The surface this nanobody covers is mostly helical, with a loop and a short strand at one edge. Leucines and a proline offer hydrophobic footholds, and arginines, aspartates and a lysine surround them with charge. It belongs to tRNA 2-thiouridine synthesizing protein A from Rhodospirillaceae.

The target sequence: MTATDPPNADRTADRVLDARDLRCPLPVLRARKVLVGMEAGAVLEVCANDPASVEDFRRFCEQGAADLVAQHAEGDGLYRHWLRRRPA

The starting nanobody: QVQLVESGGGLAQAGGSLRLSCAASGRISDDDVMAWFRQPPGKEREFVAAGLFSAGFTYYADSVKGRFTISRDNAKNTVYLQMNSLKPEDTAVYYCAAVKLDGRNIRKDPLYWGQGTQVTVSS

Modelled complex:
């Protein structure tokens, strides 16, 4: 592991959203609803088991809904997404 | 209970436009999700567009982004799908859907479907 790596794998989140068993578009819409209630700069961790969530959260962040901090495929179909609430 | 009624479907030429309407009866708030799905012939229903209007957020499938726009008329409790630059691949039955977001249990958010409106785009 090098000093240029992103924050370590135990990334601290200010809130966690369990979006397992939700399918497009519900994980991103639920995440947006939670994020708008969070303080700017706070981090939301989303747990999903839909492989489409990787591309969905990438597009979600490209559209400006949040900053993408990290994504991690855990294996066994579990995915974690860390999203930073943008300033208002 | 919420009932959704779609209208505005029909026949269009490739490159043309149509506007679909979804009138909701019953209570729909800005905090609820309104969405459009479609079912092309012989294929499974697929996501098209969704809005969470209280959060100022809309989200589109890649296949329609830039061509379709979801919007809402709050005064009339009606959601629209403006479809521009239509392609034969857009041929489908289009369904309006609503999800009443309840913070208590997101896996049991009530989901309501309209009966659908046919859109046919000829080449």
């Amino acid at each position: 592991m090098t000093a240029t790596d992103p924050p370590n794998a135990d990334r601290t989140a200010d809130r966690v959203l369990d979006a397992r068993d939700l399918r497009c578009p519900l994980p991103v819409l639920r995440a947006r609803k939670v994020l708008v209630g969070m303080e700017a700069g706070a981090v939301l961790e989303v747990c999903a088991n839909d492989p489409a969530s990787v591309e969905d959260f990438r597009r979600f962040c490209e559209q400006g809904a949040a900053d993408l901090v990290a994504q991690h495929a855990e294996g066994d179909g579990l995915y974690r997404h860390w999203l930073r609430r943008r300033p208002a | 209970q919420v009932q959704l009624v779609e209208s505005g479907g029909g026949l269009a030429q490739a490159g043309g436009s149509l506007r679909l309407s979804c009138a909701a009866s019953g209570r729909i708030s800005d905090d609820d999700v309104m969405a459009w799905f479609r079912q092309p012939p012989g294929k499974e229903r697929e996501f098209v567009a969704a809005g969470l209007f209280s959060a100022g957020f809309t989200y589109y499938a890649d296949s329609v982004k830039g061509r379709f726009t979801i919007s809402r008329d709050n005064a009339k409790n009606t959601v629209y799908l403006q479809m521009n630059s239509l392609k034969p691949e857009d041929t489908a039955v289009y369904y309006c859907a609503a999800v009443k977001l309840d913070g208590r249990n997101i896996r049991k958010d009530p989901l309501y479907w309209g009966q659908g409106t046919q859109v046919t785009v000829s080449s």

Every structure and binding effect described here is computed rather than measured. Numbering runs sequentially along each chain, not by an antibody scheme.

At the start, the binder's CDR2 lays Phe57 against the target's Leu29, Arg32, Phe60 and Ala65, and Tyr59 against Pro25, Val28, Arg59 and Gln63. Its CDR3 gathers around the target's Arg30 and reaches out to Asp18 and Asp21. Each round edits the best design so far and is compared with it.

The first round, F57Y/T58N/L101F/G103A, is a predicted loss for binding. The binder's Tyr57 and Phe101 touch the same target residues as their predecessors, and Asn58 stays peripheral. Hydrogen bonds to the target's Arg20, Arg30 and Arg32 disappear, but the contacts don't reveal which edit is responsible.

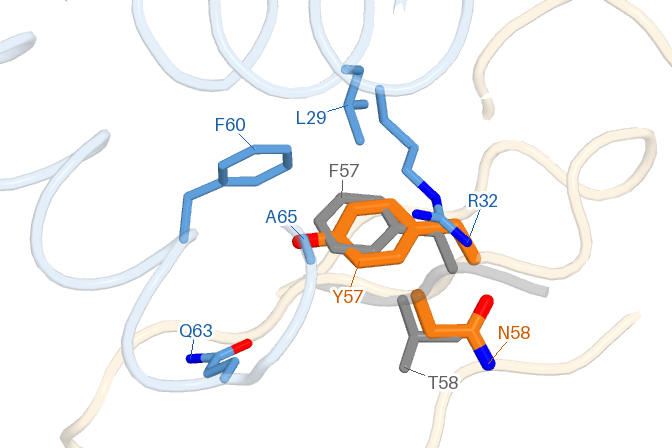
F57Y/T58N beside the target's Leu29, Arg32, Phe60 and Gln63, with old side chains gray, new ones orange and target residues blue. The close-ups each come from a single predicted structure, whose polar contacts are dashed; the text goes by what most predictions agree on, which may be fewer bonds.

As for A50I/Y59N/R107N/D109N, the binder ends up binding worse in the model, and its pose shifts. Ile50 fills space against the target's Pro25 and Leu29, while Asn59 keeps a hydrogen bond to Asp56 but lacks the tyrosine ring's packing. Neutralizing binder positions 107 and 109 also removes salt bridges to Asp18, Asp21 and Arg30.

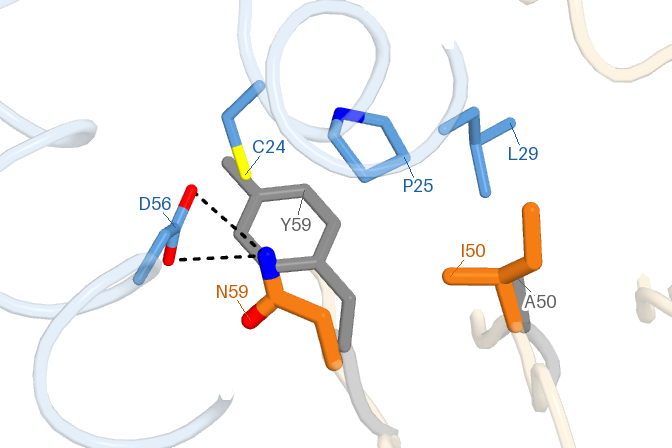
Y59N/A50I near the target's Pro25, Leu29 and Asp56, with the old binder laid onto the new pose.

L52Y/F57E/I106W/R107H is unfavorable for predicted binding. The binder's Glu57 pairs with the target's Arg32 but gives up the phenylalanine's hydrophobic neighbors, and Tyr52 trades Lys33 for Arg32. In CDR3, Trp106 loses the target's Leu22, and His107, shorter than arginine and mostly uncharged, finds no lasting partner.

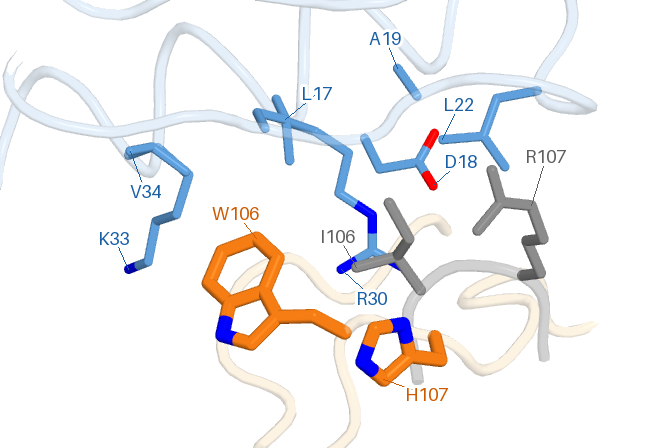
I106W/R107H with the target's Asp18, Leu22 and Arg30.

D31W/A50F is a large predicted loss, leaving no reliable pose to inspect. The original Asp31 only grazes the target's Lys33, and Ala50 sits just off Pro25 and Leu29. Crowding by the new rings is possible, though that is a guess.

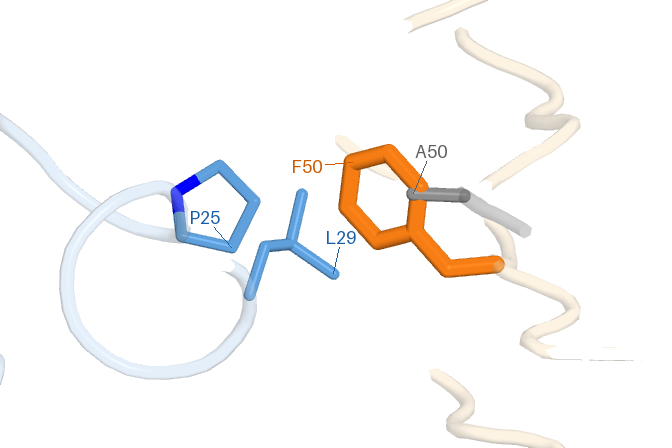
A50F beside the target's Pro25 and Leu29.

With D31F/I106T, the binder is expected to bind about as well as before. Phe31 makes no stable contact, and the smaller Thr106 lets go of the target's Leu22 and only brushes Arg30. A new salt bridge from the binder's Asp32 to the target's Lys33 may compensate. The starting design stays in place.

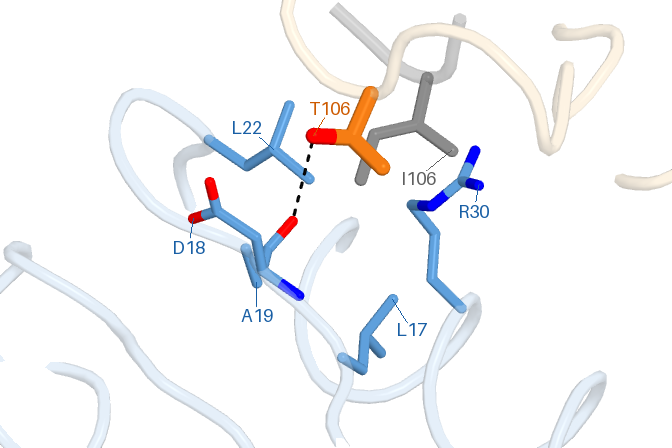
I106T near the target's Leu22 and Arg30.

L101D/D109A comes out unfavorable in the prediction. The binder's Leu101 rests on the target's Arg30 and Lys33, whose long stems are hydrophobic, and aspartate barely engages there despite its complementary charge. Ala109 hydrogen-bonds to Arg30 through the backbone but cannot replace the salt bridge.

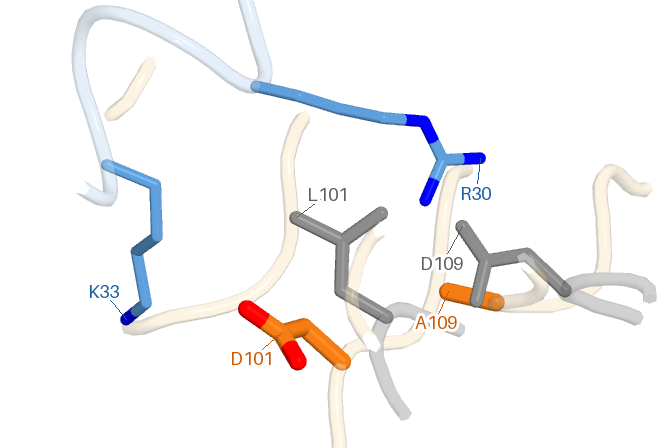
L101D/D109A with the target's Arg30 and Lys33.

A55L/F57T/D102R/R107E is a loss for modelled binding. The binder's Leu55 reaches the target's Lys33 and Val36, Thr57 hydrogen-bonds to Arg32, and Arg102 only skims Arg30. Glu107 loses all of the arginine's interactions, plausibly because it offers negative charge to the target's Asp18 and Asp21.

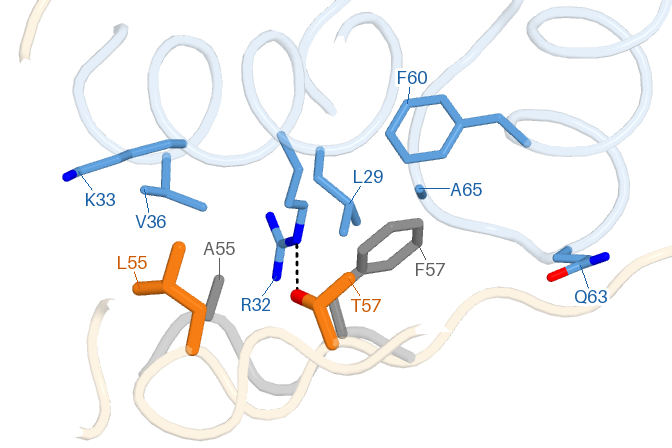
F57T/A55L among the target's Leu29, Arg32, Lys33, Val36 and Phe60.

As for A50W/A55D/F57A/I106W, predicted binding ends up worse. There are new contacts: Trp50 covers the target's Pro25, Val28 and Leu29, Asp55 pairs with Arg32, and Trp106 spreads over Leu17 and its neighbors. But the binder's Ala57 holds nothing, and its Tyr59 comes away from Pro25 and Val28. The added bulk may displace useful packing.

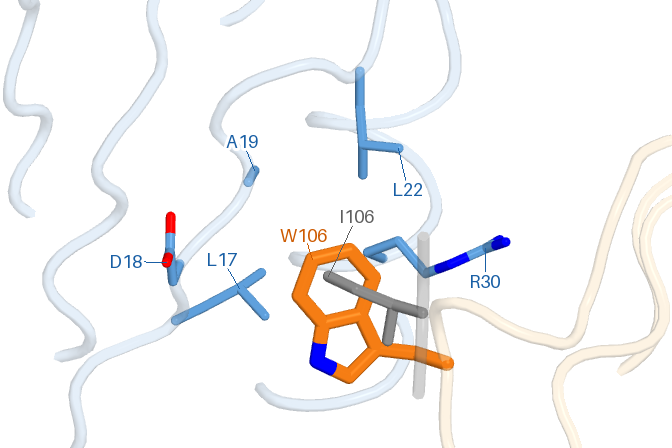
I106W against the target's Leu17, Asp18, Ala19, Leu22 and Arg30.

F57L/I106G is strongly unfavorable in the model, which cannot place the binder with confidence. The edits take a ring away from the target's Arg32 and Phe60 and strip the side chain that meets Leu22 and Arg30. Weakening both areas at once may be too much, and glycine could also loosen CDR3.

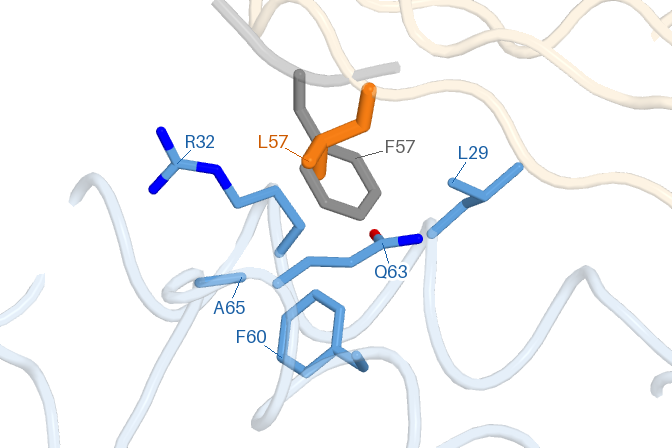
F57L near the target's Leu29, Arg32 and Phe60.

D102L/G103R is computed to be binding-neutral and is not kept. The binder's Leu102 preserves the hydrogen bond to the target's Arg30, which uses the backbone and needs no particular side chain. Arg103 settles on nothing, so both positions appear fairly tolerant.

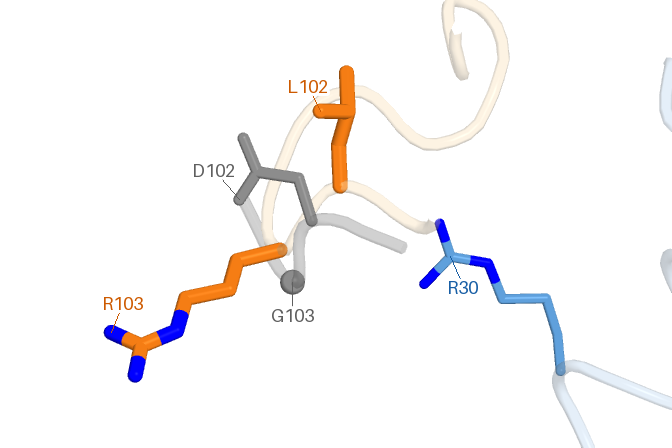
D102L/G103R beside the target's Arg30.

With V33Q/L101F/I106L/R107L, the binder ends up with weaker predicted binding. Gln33 still meets the target's Leu29, Phe101 keeps Lys33 but loses Arg30, and Leu106 moves from Leu22 to Leu17. Leucine at binder position 107 cannot form salt bridges with the target's aspartates, a likely part of the cost.

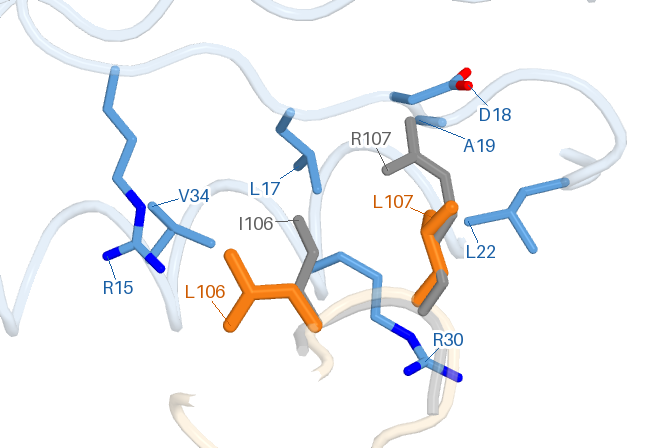
R107L/I106L near the target's Leu17, Asp18, Leu22 and Arg30, with the old binder laid onto the new pose.

F57D/Y59N/L101D/D109V is highly unfavorable by prediction and yields no trustworthy complex. Small polar residues replace both CDR2 rings and the leucine lying on the target's Arg30 and Lys33, while valine removes the charge that pairs with Arg30. Too much changes to single out a cause.

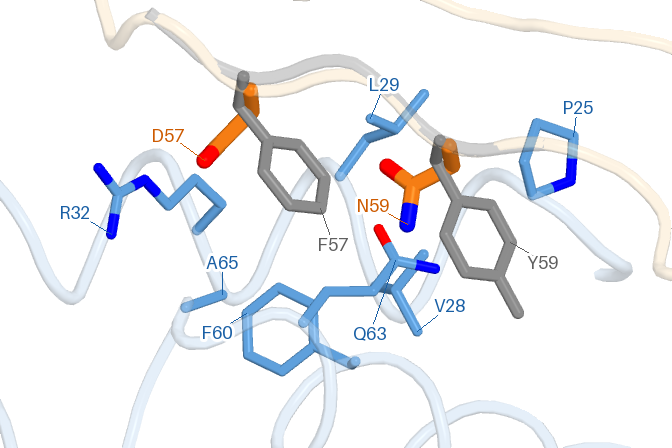
Y59N/F57D near the target's Pro25, Val28, Leu29, Arg32 and Phe60, with the variant laid onto the earlier design's pose.

A55F/Y59R is a large loss for predicted binding, again with an uncertain pose. Phenylalanine adds bulk where the binder's backbone bonds to the target's Arg32. Arginine replaces the tyrosine's ring and hydroxyl with a positive charge next to the target's own Arg59, which could repel it.

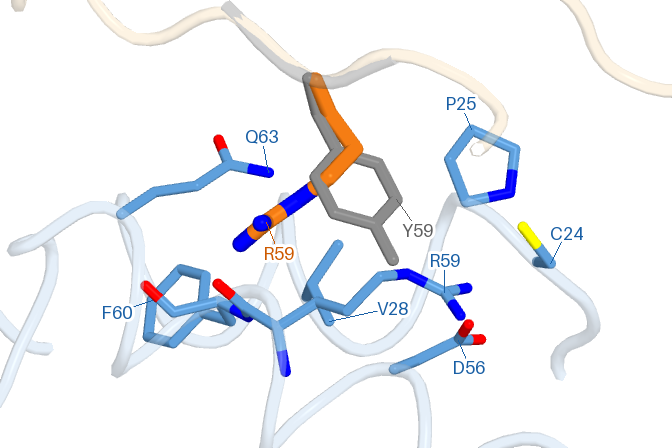
Y59R near the target's Pro25, Val28, Asp56 and Arg59, with the variant laid onto the earlier design's pose.

As for F57T/G103S, the binder ends up binding better in the model, and this becomes the best design so far. Thr57 gives up the target's Leu29 and Ala65 but keeps Arg32 and Phe60, adding a hydrogen bond to Arg32. The binder's Leu52 now meets Leu29. Ser103 hardly touches the target, which makes threonine the more visible explanation, although the two edits are not tested apart.

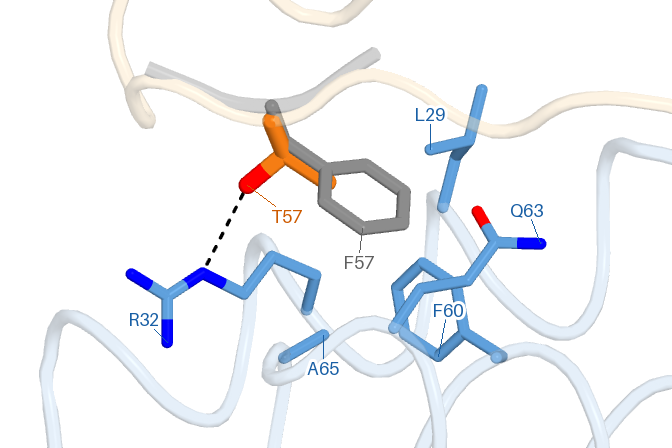
F57T with the target's Leu29, Arg32, Phe60 and Ala65.

A55L/D102R/R104S/N105D, made on that new background, is favorable for predicted binding and is carried forward too. Leu55 trades the alanine's backbone hydrogen bond for packing along the target's Arg32, Lys33 and Val36. Arg102 restores a backbone bond to Arg30, and the binder's Arg107 gains one to the backbone of Asp18. Ser104 and Asp105 have no lasting contacts, so any effect of theirs is probably indirect.

Leu55, Thr57 and Arg102 all appeared in the losing seventh round. That casts suspicion on its R107E, though the designs also differ at binder positions 103 to 105.

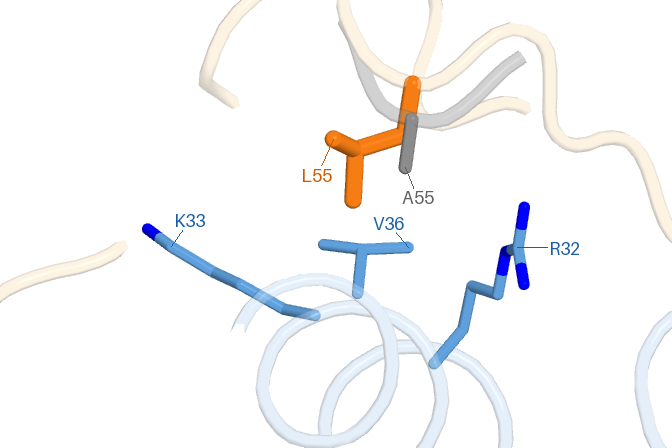
A55L beside the target's Arg32, Lys33 and Val36.

L55P/V99A is a predicted loss for binding. Pro55 keeps only the target's Val36, while Ala99 still reaches Leu26. Other binder residues pick up Lys33, but CDR3 loses its hold on Leu22 and Asp18. Proline's short, rigid ring may be a poor substitute for leucine's reach.

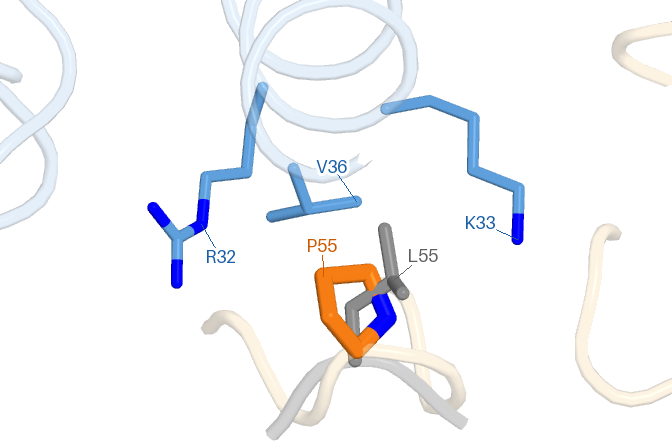
L55P with the target's Arg32, Lys33 and Val36.

With L55G/T57F/S103G/D109N, the binder is expected to bind far worse. Gly55 has no side chain to lay on the target's helix, and the restored Phe57 regains Ala65 but drops the hydrogen bond to Arg32. Position 103 stays out of contact. The target's Arg30 loses both its salt bridge to binder position 109 and its backbone bond with Arg102.

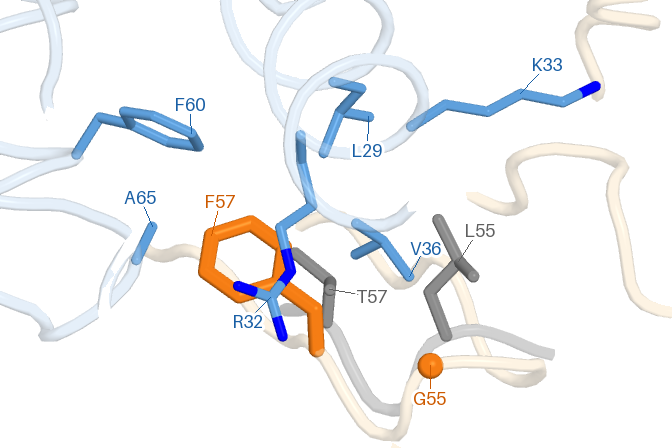
T57F/L55G among the target's Arg32, Lys33, Val36, Phe60 and Ala65.

I106F/R107G is very unfavorable in the prediction, and the binder moves. Phe106 leaves the target's Leu22 and Arg30 to graze Val16, while Gly107 cannot reproduce the arginine's bonds to Asp18 and Arg20. Packing on the target's Cys24, Pro25 and Leu26 suffers too, suggesting that this part of CDR3 helps set the whole pose.

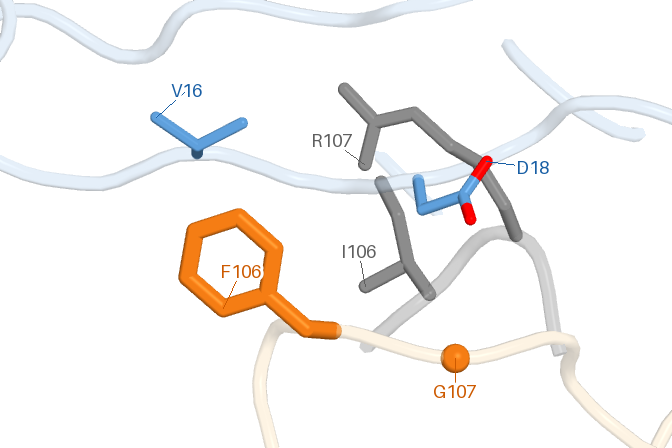
R107G/I106F near the target's Val16 and Asp18, with the old binder laid onto the new pose.

L55F/Y59N is a large computed loss, with no dependable placement of the binder. Asparagine cannot span the target's Val28, Arg59, Phe60 and Gln63 as tyrosine does, and phenylalanine may fit poorly by Val36. Every design that replaces the binder's Tyr59 fares worse, though each carries other edits.

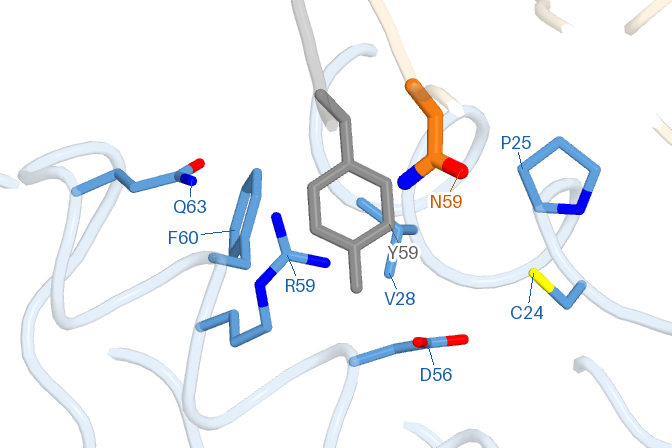
Y59N near the target's Val28, Asp56, Arg59, Phe60 and Gln63.

The best design overall carries A55L/F57T/D102R/G103S/R104S/N105D. It is predicted to bind far better than the start, with a confidently modelled interface.

Its sequence: QVQLVESGGGLAQAGGSLRLSCAASGRISDDDVMAWFRQPPGKEREFVAAGLFSLGTTYYADSVKGRFTISRDNAKNTVYLQMNSLKPEDTAVYYCAAVKLRSSDIRKDPLYWGQGTQVTVSS

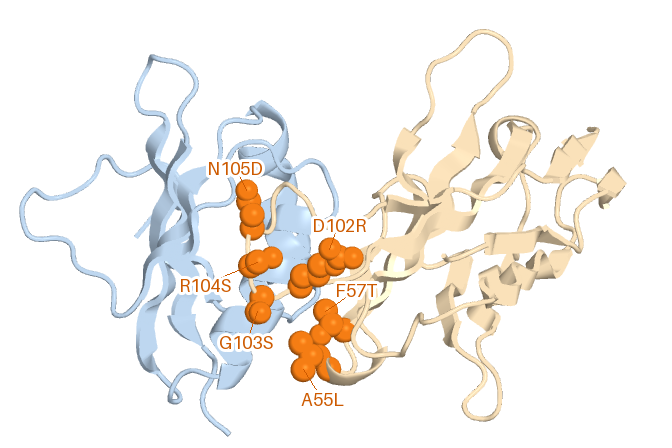
The final complex, with the target pale blue, the binder pale orange and side chains that differ from the start as orange spheres.

The predictions favor a binder that holds both the target's helices and the edge beside them. In CDR2, that means leucine at 55 lying along the target's Arg32, Lys33 and Val36, and a compact hydrogen-bonding threonine at 57 against Arg32 and Phe60. Tyrosine at 59 supplies a ring for packing and a hydroxyl for the target's Asp56. The binder's Val33, Phe47, Ala50 and Val99 cover the hydrophobic stretch from Cys24 to Leu29, and its Asp62 pairs with the target's Arg59.

In CDR3, the favored arrangement is arginine at 107 for the target's Asp18, aspartate at 109 for Arg30, and aliphatic residues at 101 and 106 against Arg30, with 106 also reaching Leu22. Position 102 works through its backbone, and 103 to 105 make little direct contact.

Because the edits come in groups, the warnings apply to patterns. The predictions disfavor replacing Tyr59, Arg107 or Asp109, putting large rings at 50 or 55, and shrinking Leu55. They also give no reward to the designs that swap packing residues for acids opposite the target's arginines, whose hydrophobic stems seem to matter alongside their charge.